# A minibinder against phosphopantetheine adenylyltransferase

The target is phosphopantetheine adenylyltransferase from Euryarchaeota.

Target sequence: MKVIASGTFDRLHEGHKHFLMSAFNLGHVYIGLTSDTMIKNKEYSDSIQNYEDRKDKLIQYLSSENKNIGDDYQIIKIDDRLGFAVESMDADAIVVTSDNIMAAEEINDARAEYGLYPLNIIKVELILKDNKKISSTDLRREEKD

Starting binder sequence: MEEIIEKIVEKLKKYKKDVQLKAPSRSPSSGELQLPAILINKGNITYIIGVGGEMVDISGMSEEEFKEKLKEMLKYYSKEQLEKILKILEEVLQ

The predicted pose of the binder on its target:
Amino acid sequence: MKVIASGTFDRLHEGHKHFLMSAFNLGHVYIGLTSDTMIKNKEYSDSIQNYEDRKDKLIQYLSSENKNIGDDYQIIKIDDRLGFAVESMDADAIVVTSDNIMAAEEINDARAEYGLYPLNIIKVELILKDNKKISSTDLRREEKD
Amino acid sequence: MEEIIEKIVEKLKKYKKDVQLKAPSRSPSSGELQLPAILINKGNITYIIGVGGEMVDISGMSEEEFKEKLKEMLKYYSKEQLEKILKILEEVLQ
């Protein structure tokens, strides 16, 4: 199975890792990685790592989990929430959390306008030990002081 | 804790056709336990709880075998995680 998994992946934390590994256990992953232009309106956006740094750290982490770029996944830069998923004829599903499931529904609405079959929506329920969802925004805040 | 597992098993037993199970696994690099996965098909959404590894073939299981497999897999979760799983199932499988 071929799945789309998209995000900013700034300062990888256990929630990101859970999300990514869930996607890899489904098959080959198309990772949509947000461009610097796309993230400029996020909270603490001036402290978000640039695209190349986020990409390099993502590749490094995935390599430590025996996931090899080109073999197990590809990285595709995206400039909007809908990205390449609207036009993809190769992907079977899109993997989401509660944070971005609406984007998956918007993608399927747009795909229908092009006469494409909807992607299966796969929602990952994050079950973390501390019951607190850690976000990149929280990590950026801690780094400031 | 056994009571939470029993509640989850009772919720899932009648949805066997809509459920897929994945066995626990370990990260190849770190050796960290990846908890078993429960996949639930409802409408056009598949819900995944856990990460898992290899697919468990449940197609030939009796209802009792399915319940025992669920109990075995749910023992990998903490009490706090089981409580969260039950809440998710109550929302998804109304």

All structures and binding effects described here are computed predictions, not measurements.

## The loop at 29 and the pairing strand

The first mutant combines S29H and I48R. Binder S29, in a loop, touches target S64 and hydrogen-bonds to E65. Binder I48 rests against target L26 and I122 while its backbone pairs with the target strand at K123 and E125. The mutant greatly underperforms the starting design in silico, and no reliable binding mode emerges. A charge in a hydrophobic site is a plausible cause, although the two mutations cannot be separated here.

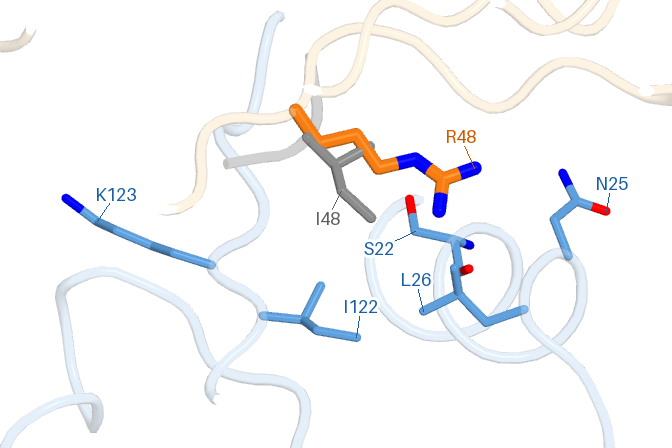
I48R overlaid on the earlier pose, with the old side chain gray, the new one orange, and target S22, N25, L26, I122 and K123 blue. The close-ups each come from a single predicted structure, whose polar contacts are dashed; the text goes by what most predictions agree on, which may be fewer bonds.

S29Q alone replaces the serine beside target S64 and E65. It underperforms the current lead, still the starting design. The glutamine trades those partners for target N66, which binder P28 no longer touches. The longer side chain probably fits this loop less well.

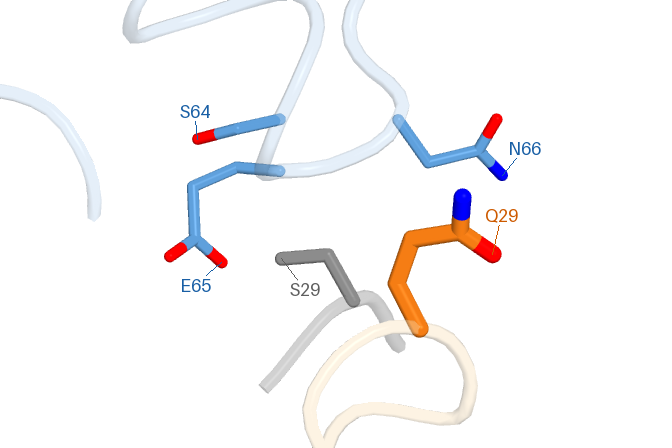
S29Q beside target S64, E65 and N66.

Q34L alters a binder strand residue that only grazes target M21. In silico, the mutant is about level with the current lead and is not kept. Leucine finds no lasting partner, suggesting that hydrophobicity alone adds little here.

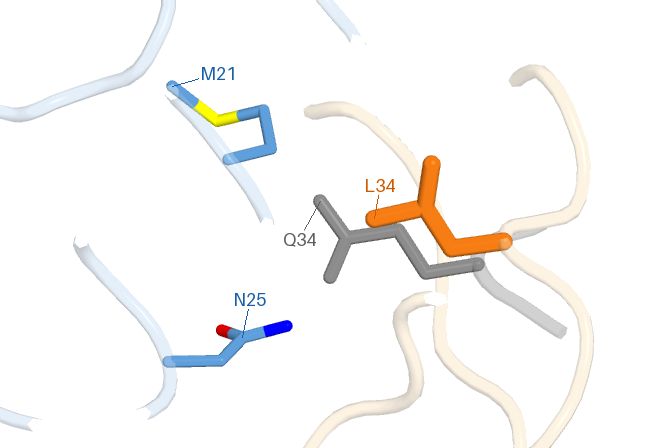
Q34L with target M21 and N25.

I49K changes a residue of the binder's pairing strand that lies against target E125. This mutant underperforms by a wide margin and cannot be placed on the target with confidence. Although lysine could complement the glutamate's charge, isoleucine's packing and preference for strands may matter more.

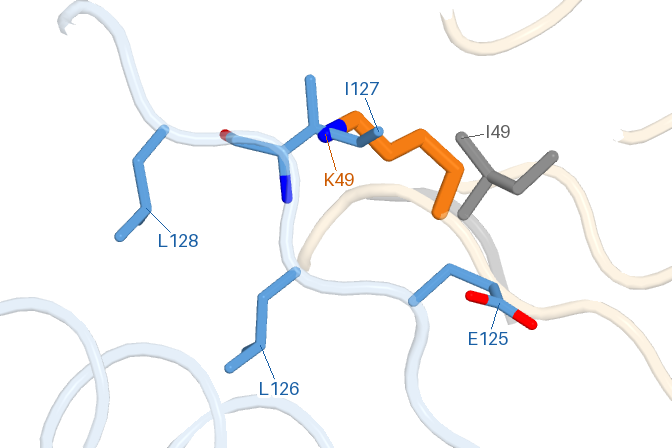
I49K overlaid on the earlier pose, near target E125, L126, I127 and L128.

## Along the strand and into the next loop

G52Q adds a side chain to a binder loop glycine whose backbone hydrogen-bonds to target N25. It heavily underperforms the current lead in silico. The glutamine keeps that bond and touches target N25 and L26, and binder S29 now leans on target E65. However, binder K22 loses its bond to the target N25 backbone, and binder P28 and S29 part from target N66 and S64, respectively. Making room for the side chain seems to disturb contacts elsewhere.

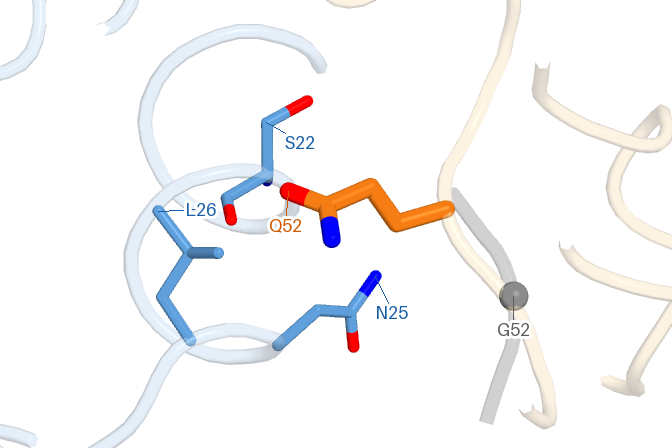
G52Q with target S22, N25 and L26.

The next mutant pairs I49E, at the contact with target E125, with K84R, in a binder helix that touches target I127. It underperforms severely, with no dependable placement. Repulsion from target E125 may contribute, but since lysine also fares badly at binder position 49, losing isoleucine is the simpler explanation. The share due to K84R is unknown.

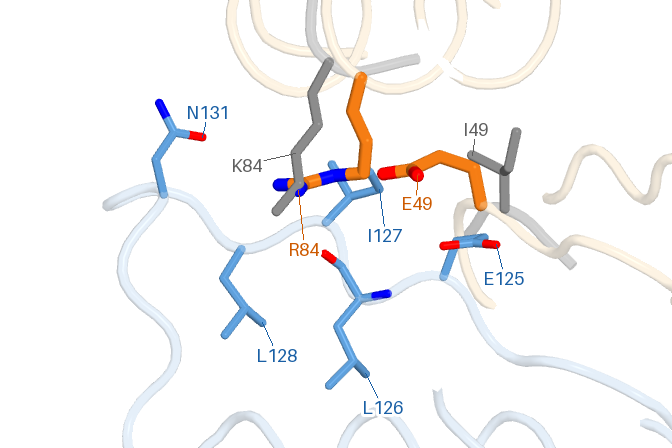
I49E and K84R overlaid on the earlier pose, near target E125, L126, I127, L128 and N131.

T46E replaces a binder strand residue that touches target I122 and pairs through its backbone with I121 and K123. The mutant underperforms in silico. It docks differently, and the glutamate retains only the backbone bond to target K123. Beta-branched threonine likely helps hold the strand in shape for pairing.

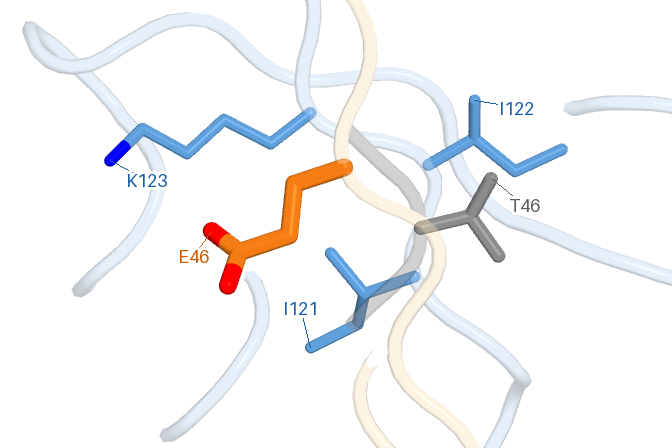
T46E opposite target I121, I122 and K123.

Binder V51, in the loop, nestles against target H18 and M21, with a backbone hydrogen bond to N25. The mutation V51H underperforms the current lead. Histidine still touches target M21 and bonds to N25 but loses H18, while binder K22, P28 and S29 also shed contacts. The ring may be too bulky or polar for this spot.

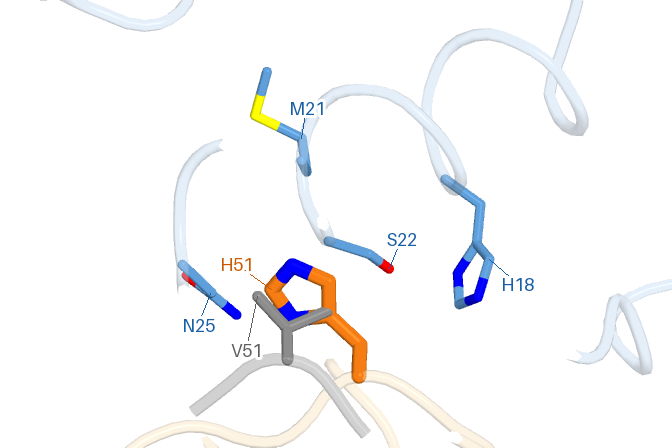
V51H among target H18, M21, S22 and N25.

## Around target M21

Q34R puts arginine in place of the binder glutamine that skims target M21. In silico, it outperforms the starting design by a large margin and becomes the current lead. The arginine lies against target M21 and forms a salt bridge with E65. Since leucine makes no appreciable difference here, the gain probably comes from combining reach with positive charge.

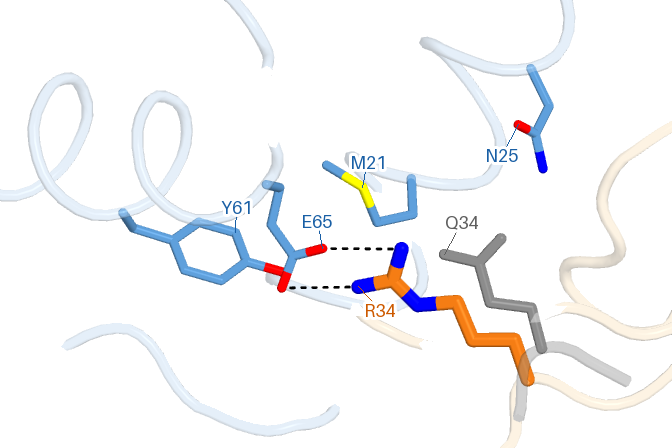
Q34R with target M21, N25, Y61 and E65.

With R34 carried forward, V51S replaces the binder valine that contacts target H18 and M21. The mutant greatly underperforms. Serine preserves the backbone bond to target N25 but touches neither of the other partners, which suggests that valine's nonpolar packing matters to predicted binding.

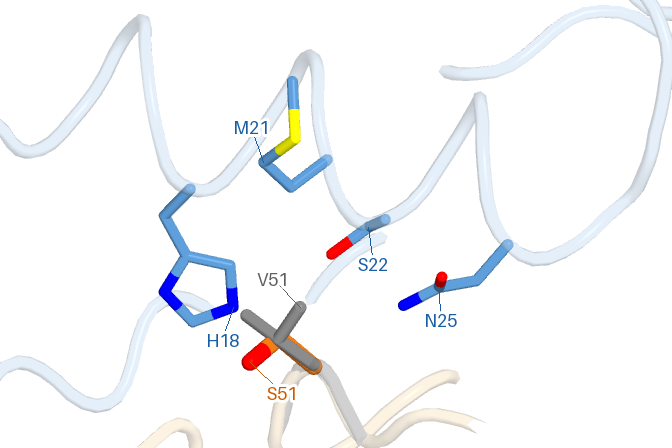
V51S among target H18, M21, S22 and N25.

## The pairing strand and its flanks

S27N and Y47L come together, changing binder strand residues that respectively hydrogen-bond to target E65 and lean on target K123. The mutant roughly matches the current lead in silico, and neither mutation is retained. It sits differently, with binder N27 just brushing target D109 and binder L47 grazing target I121 and I122. These sparse contacts do not explain the even result.

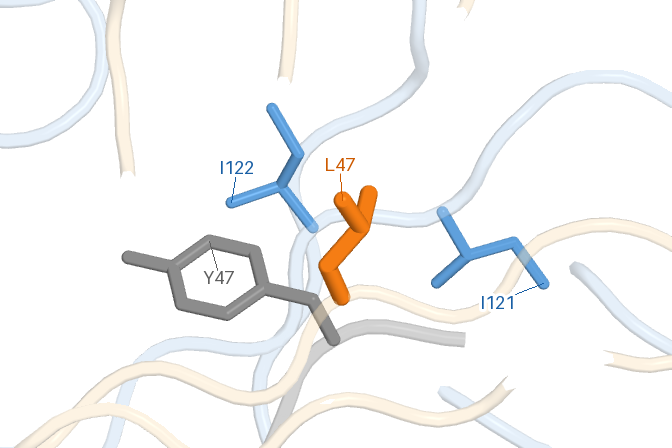
Y47L near target I121 and I122, with the old binder overlaid on the new pose.

Another mutant joins Y47H, at the contact with target K123, to I48M, at the contact with target L26 and I122. It outperforms the current lead in silico and takes its place, adding both mutations to R34. In a shifted pose, binder H47 hydrogen-bonds to target E125, while binder M48 keeps the earlier packing and strand pairing and also reaches target S22. Binder K22 and G53 gain bonds to target N25, and binder S29 switches its bond from target E65 to the S64 backbone. Binder Y77 leaves target I127, and binder K84 loses a bond to the target L126 backbone. Histidine's polar contact and methionine's flexible reach may both help, but neither can be credited alone.

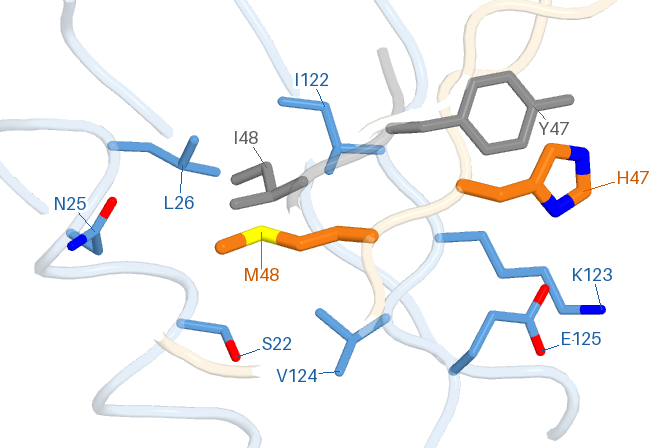
Y47H and I48M with target S22, N25, L26 and I122 through E125.

L39Q and I45V alter binder strand residues, the first scarcely reaching target L26 and the second touching target I101 and I121. Together they underperform the current lead. Binder Q39 remains marginal, V45 retains only target I121, and binder K22 loses part of its hold on target N25. Valine may be too short, though a polar residue at 39 could also unsettle the binder's fold.

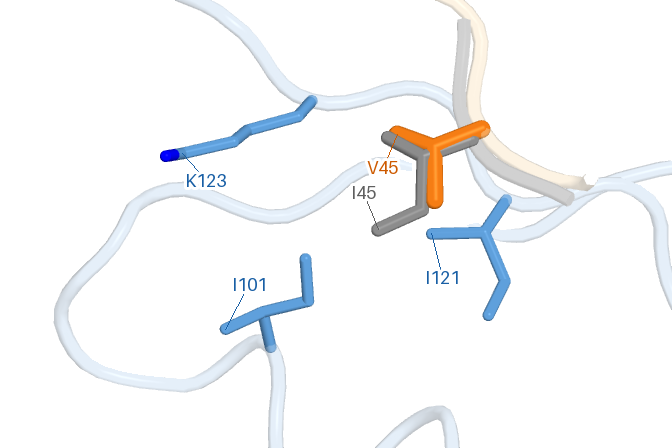
I45V beside target I101, I121 and K123.

M48R replaces the binder methionine lying against target S22, L26 and I122. In silico it underperforms sharply, and its position on the target is uncertain. Made alone, this mutation supports the inference that the hydrophobic patch tolerates arginine poorly.

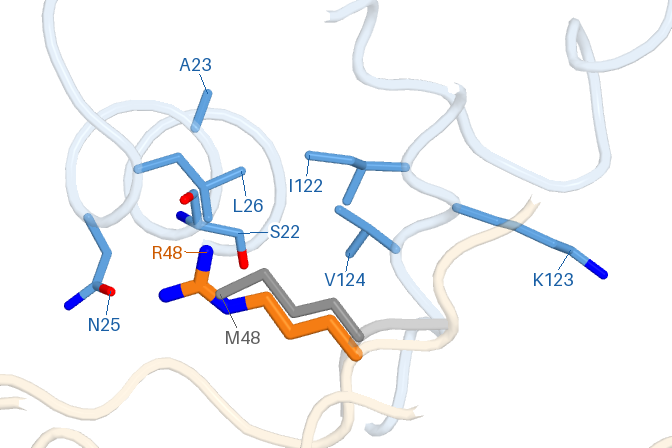
M48R overlaid on the earlier pose, near target residues including S22, L26 and I122.

M48Y changes the same methionine, accompanied by L35Q in a binder loop position with no persistent target contact. The pair underperforms the current lead by a wide margin. The binder docks another way: its Y48 touches target I101, I121 and K123 and pairs with the I121 backbone, while its Q35 grazes target P118. Tyrosine may be too bulky for the original site, although L35Q could contribute.

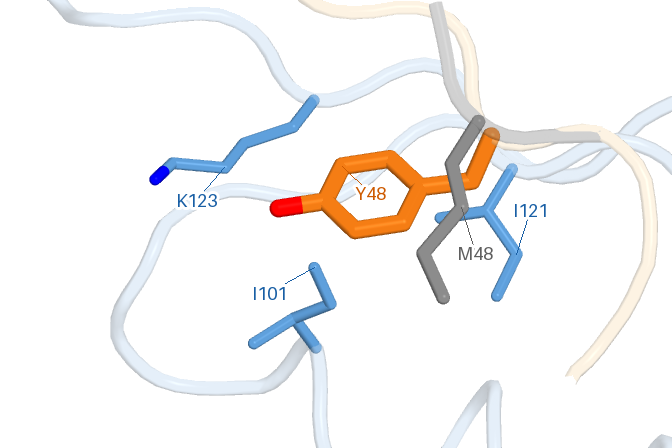
M48Y near target I101, I121 and K123, with the old binder overlaid on the new pose.

M48I restores isoleucine at the site facing target S22, L26 and I122, while V51D replaces the valine against target H18 and M21. This mutant heavily underperforms in silico. The pose shifts, and binder I48 keeps its backbone pairing but packs only against target I122. Binder D51 hydrogen-bonds to target H18 in place of valine's contacts. Since isoleucine serves in earlier leads and serine at 51 is costly, aspartate is the likelier main cause.

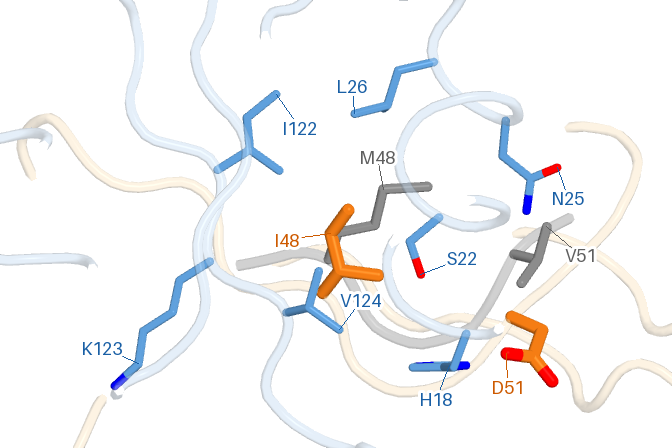
M48I and V51D with target residues including H18, S22, N25, L26 and I122.

## The interface as a whole

The best design carries Q34R, Y47H and I48M, and it far outperforms the starting binder in silico, with a confidently predicted interface.

Final binder sequence: MEEIIEKIVEKLKKYKKDVQLKAPSRSPSSGELRLPAILINKGNITHMIGVGGEMVDISGMSEEEFKEKLKEMLKYYSKEQLEKILKILEEVLQ

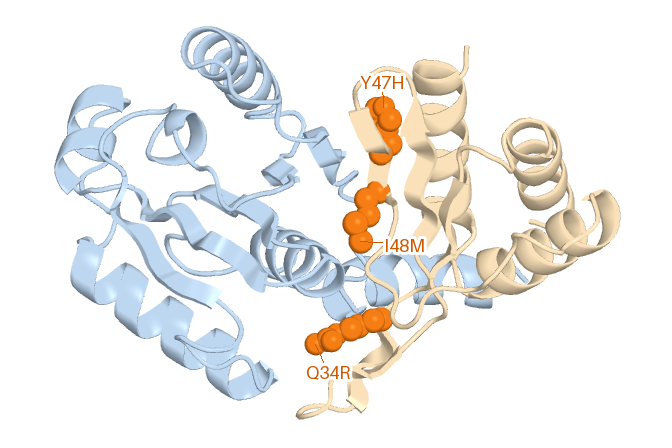
The final complex, with the target pale blue, the binder pale orange and the mutated side chains as orange spheres.

The predictions favor a binder strand that pairs with target I121, K123 and E125 through the backbones of binder positions 46 and 48. Along this strand, they favor isoleucine at 45 and 49, threonine at 46, and a nonpolar, nonaromatic side chain at 48 to cover target L26 and I122. The best combination tested has methionine there and histidine at 47.

Against the target's helices, the predictions favor a compact hydrophobic residue at binder position 51, glycine at 52 and a small serine at 29. The clearest gain comes from arginine at 34, which spans target M21 and E65. Binder K22 and the loop backbone at 51 to 53 hold target N25, while a binder helix covers target E125 and I127.

The changes to avoid, by these predictions, are charged side chains at binder positions 46, 48 and 49, polar replacements at 51, and added bulk at 29 or 52.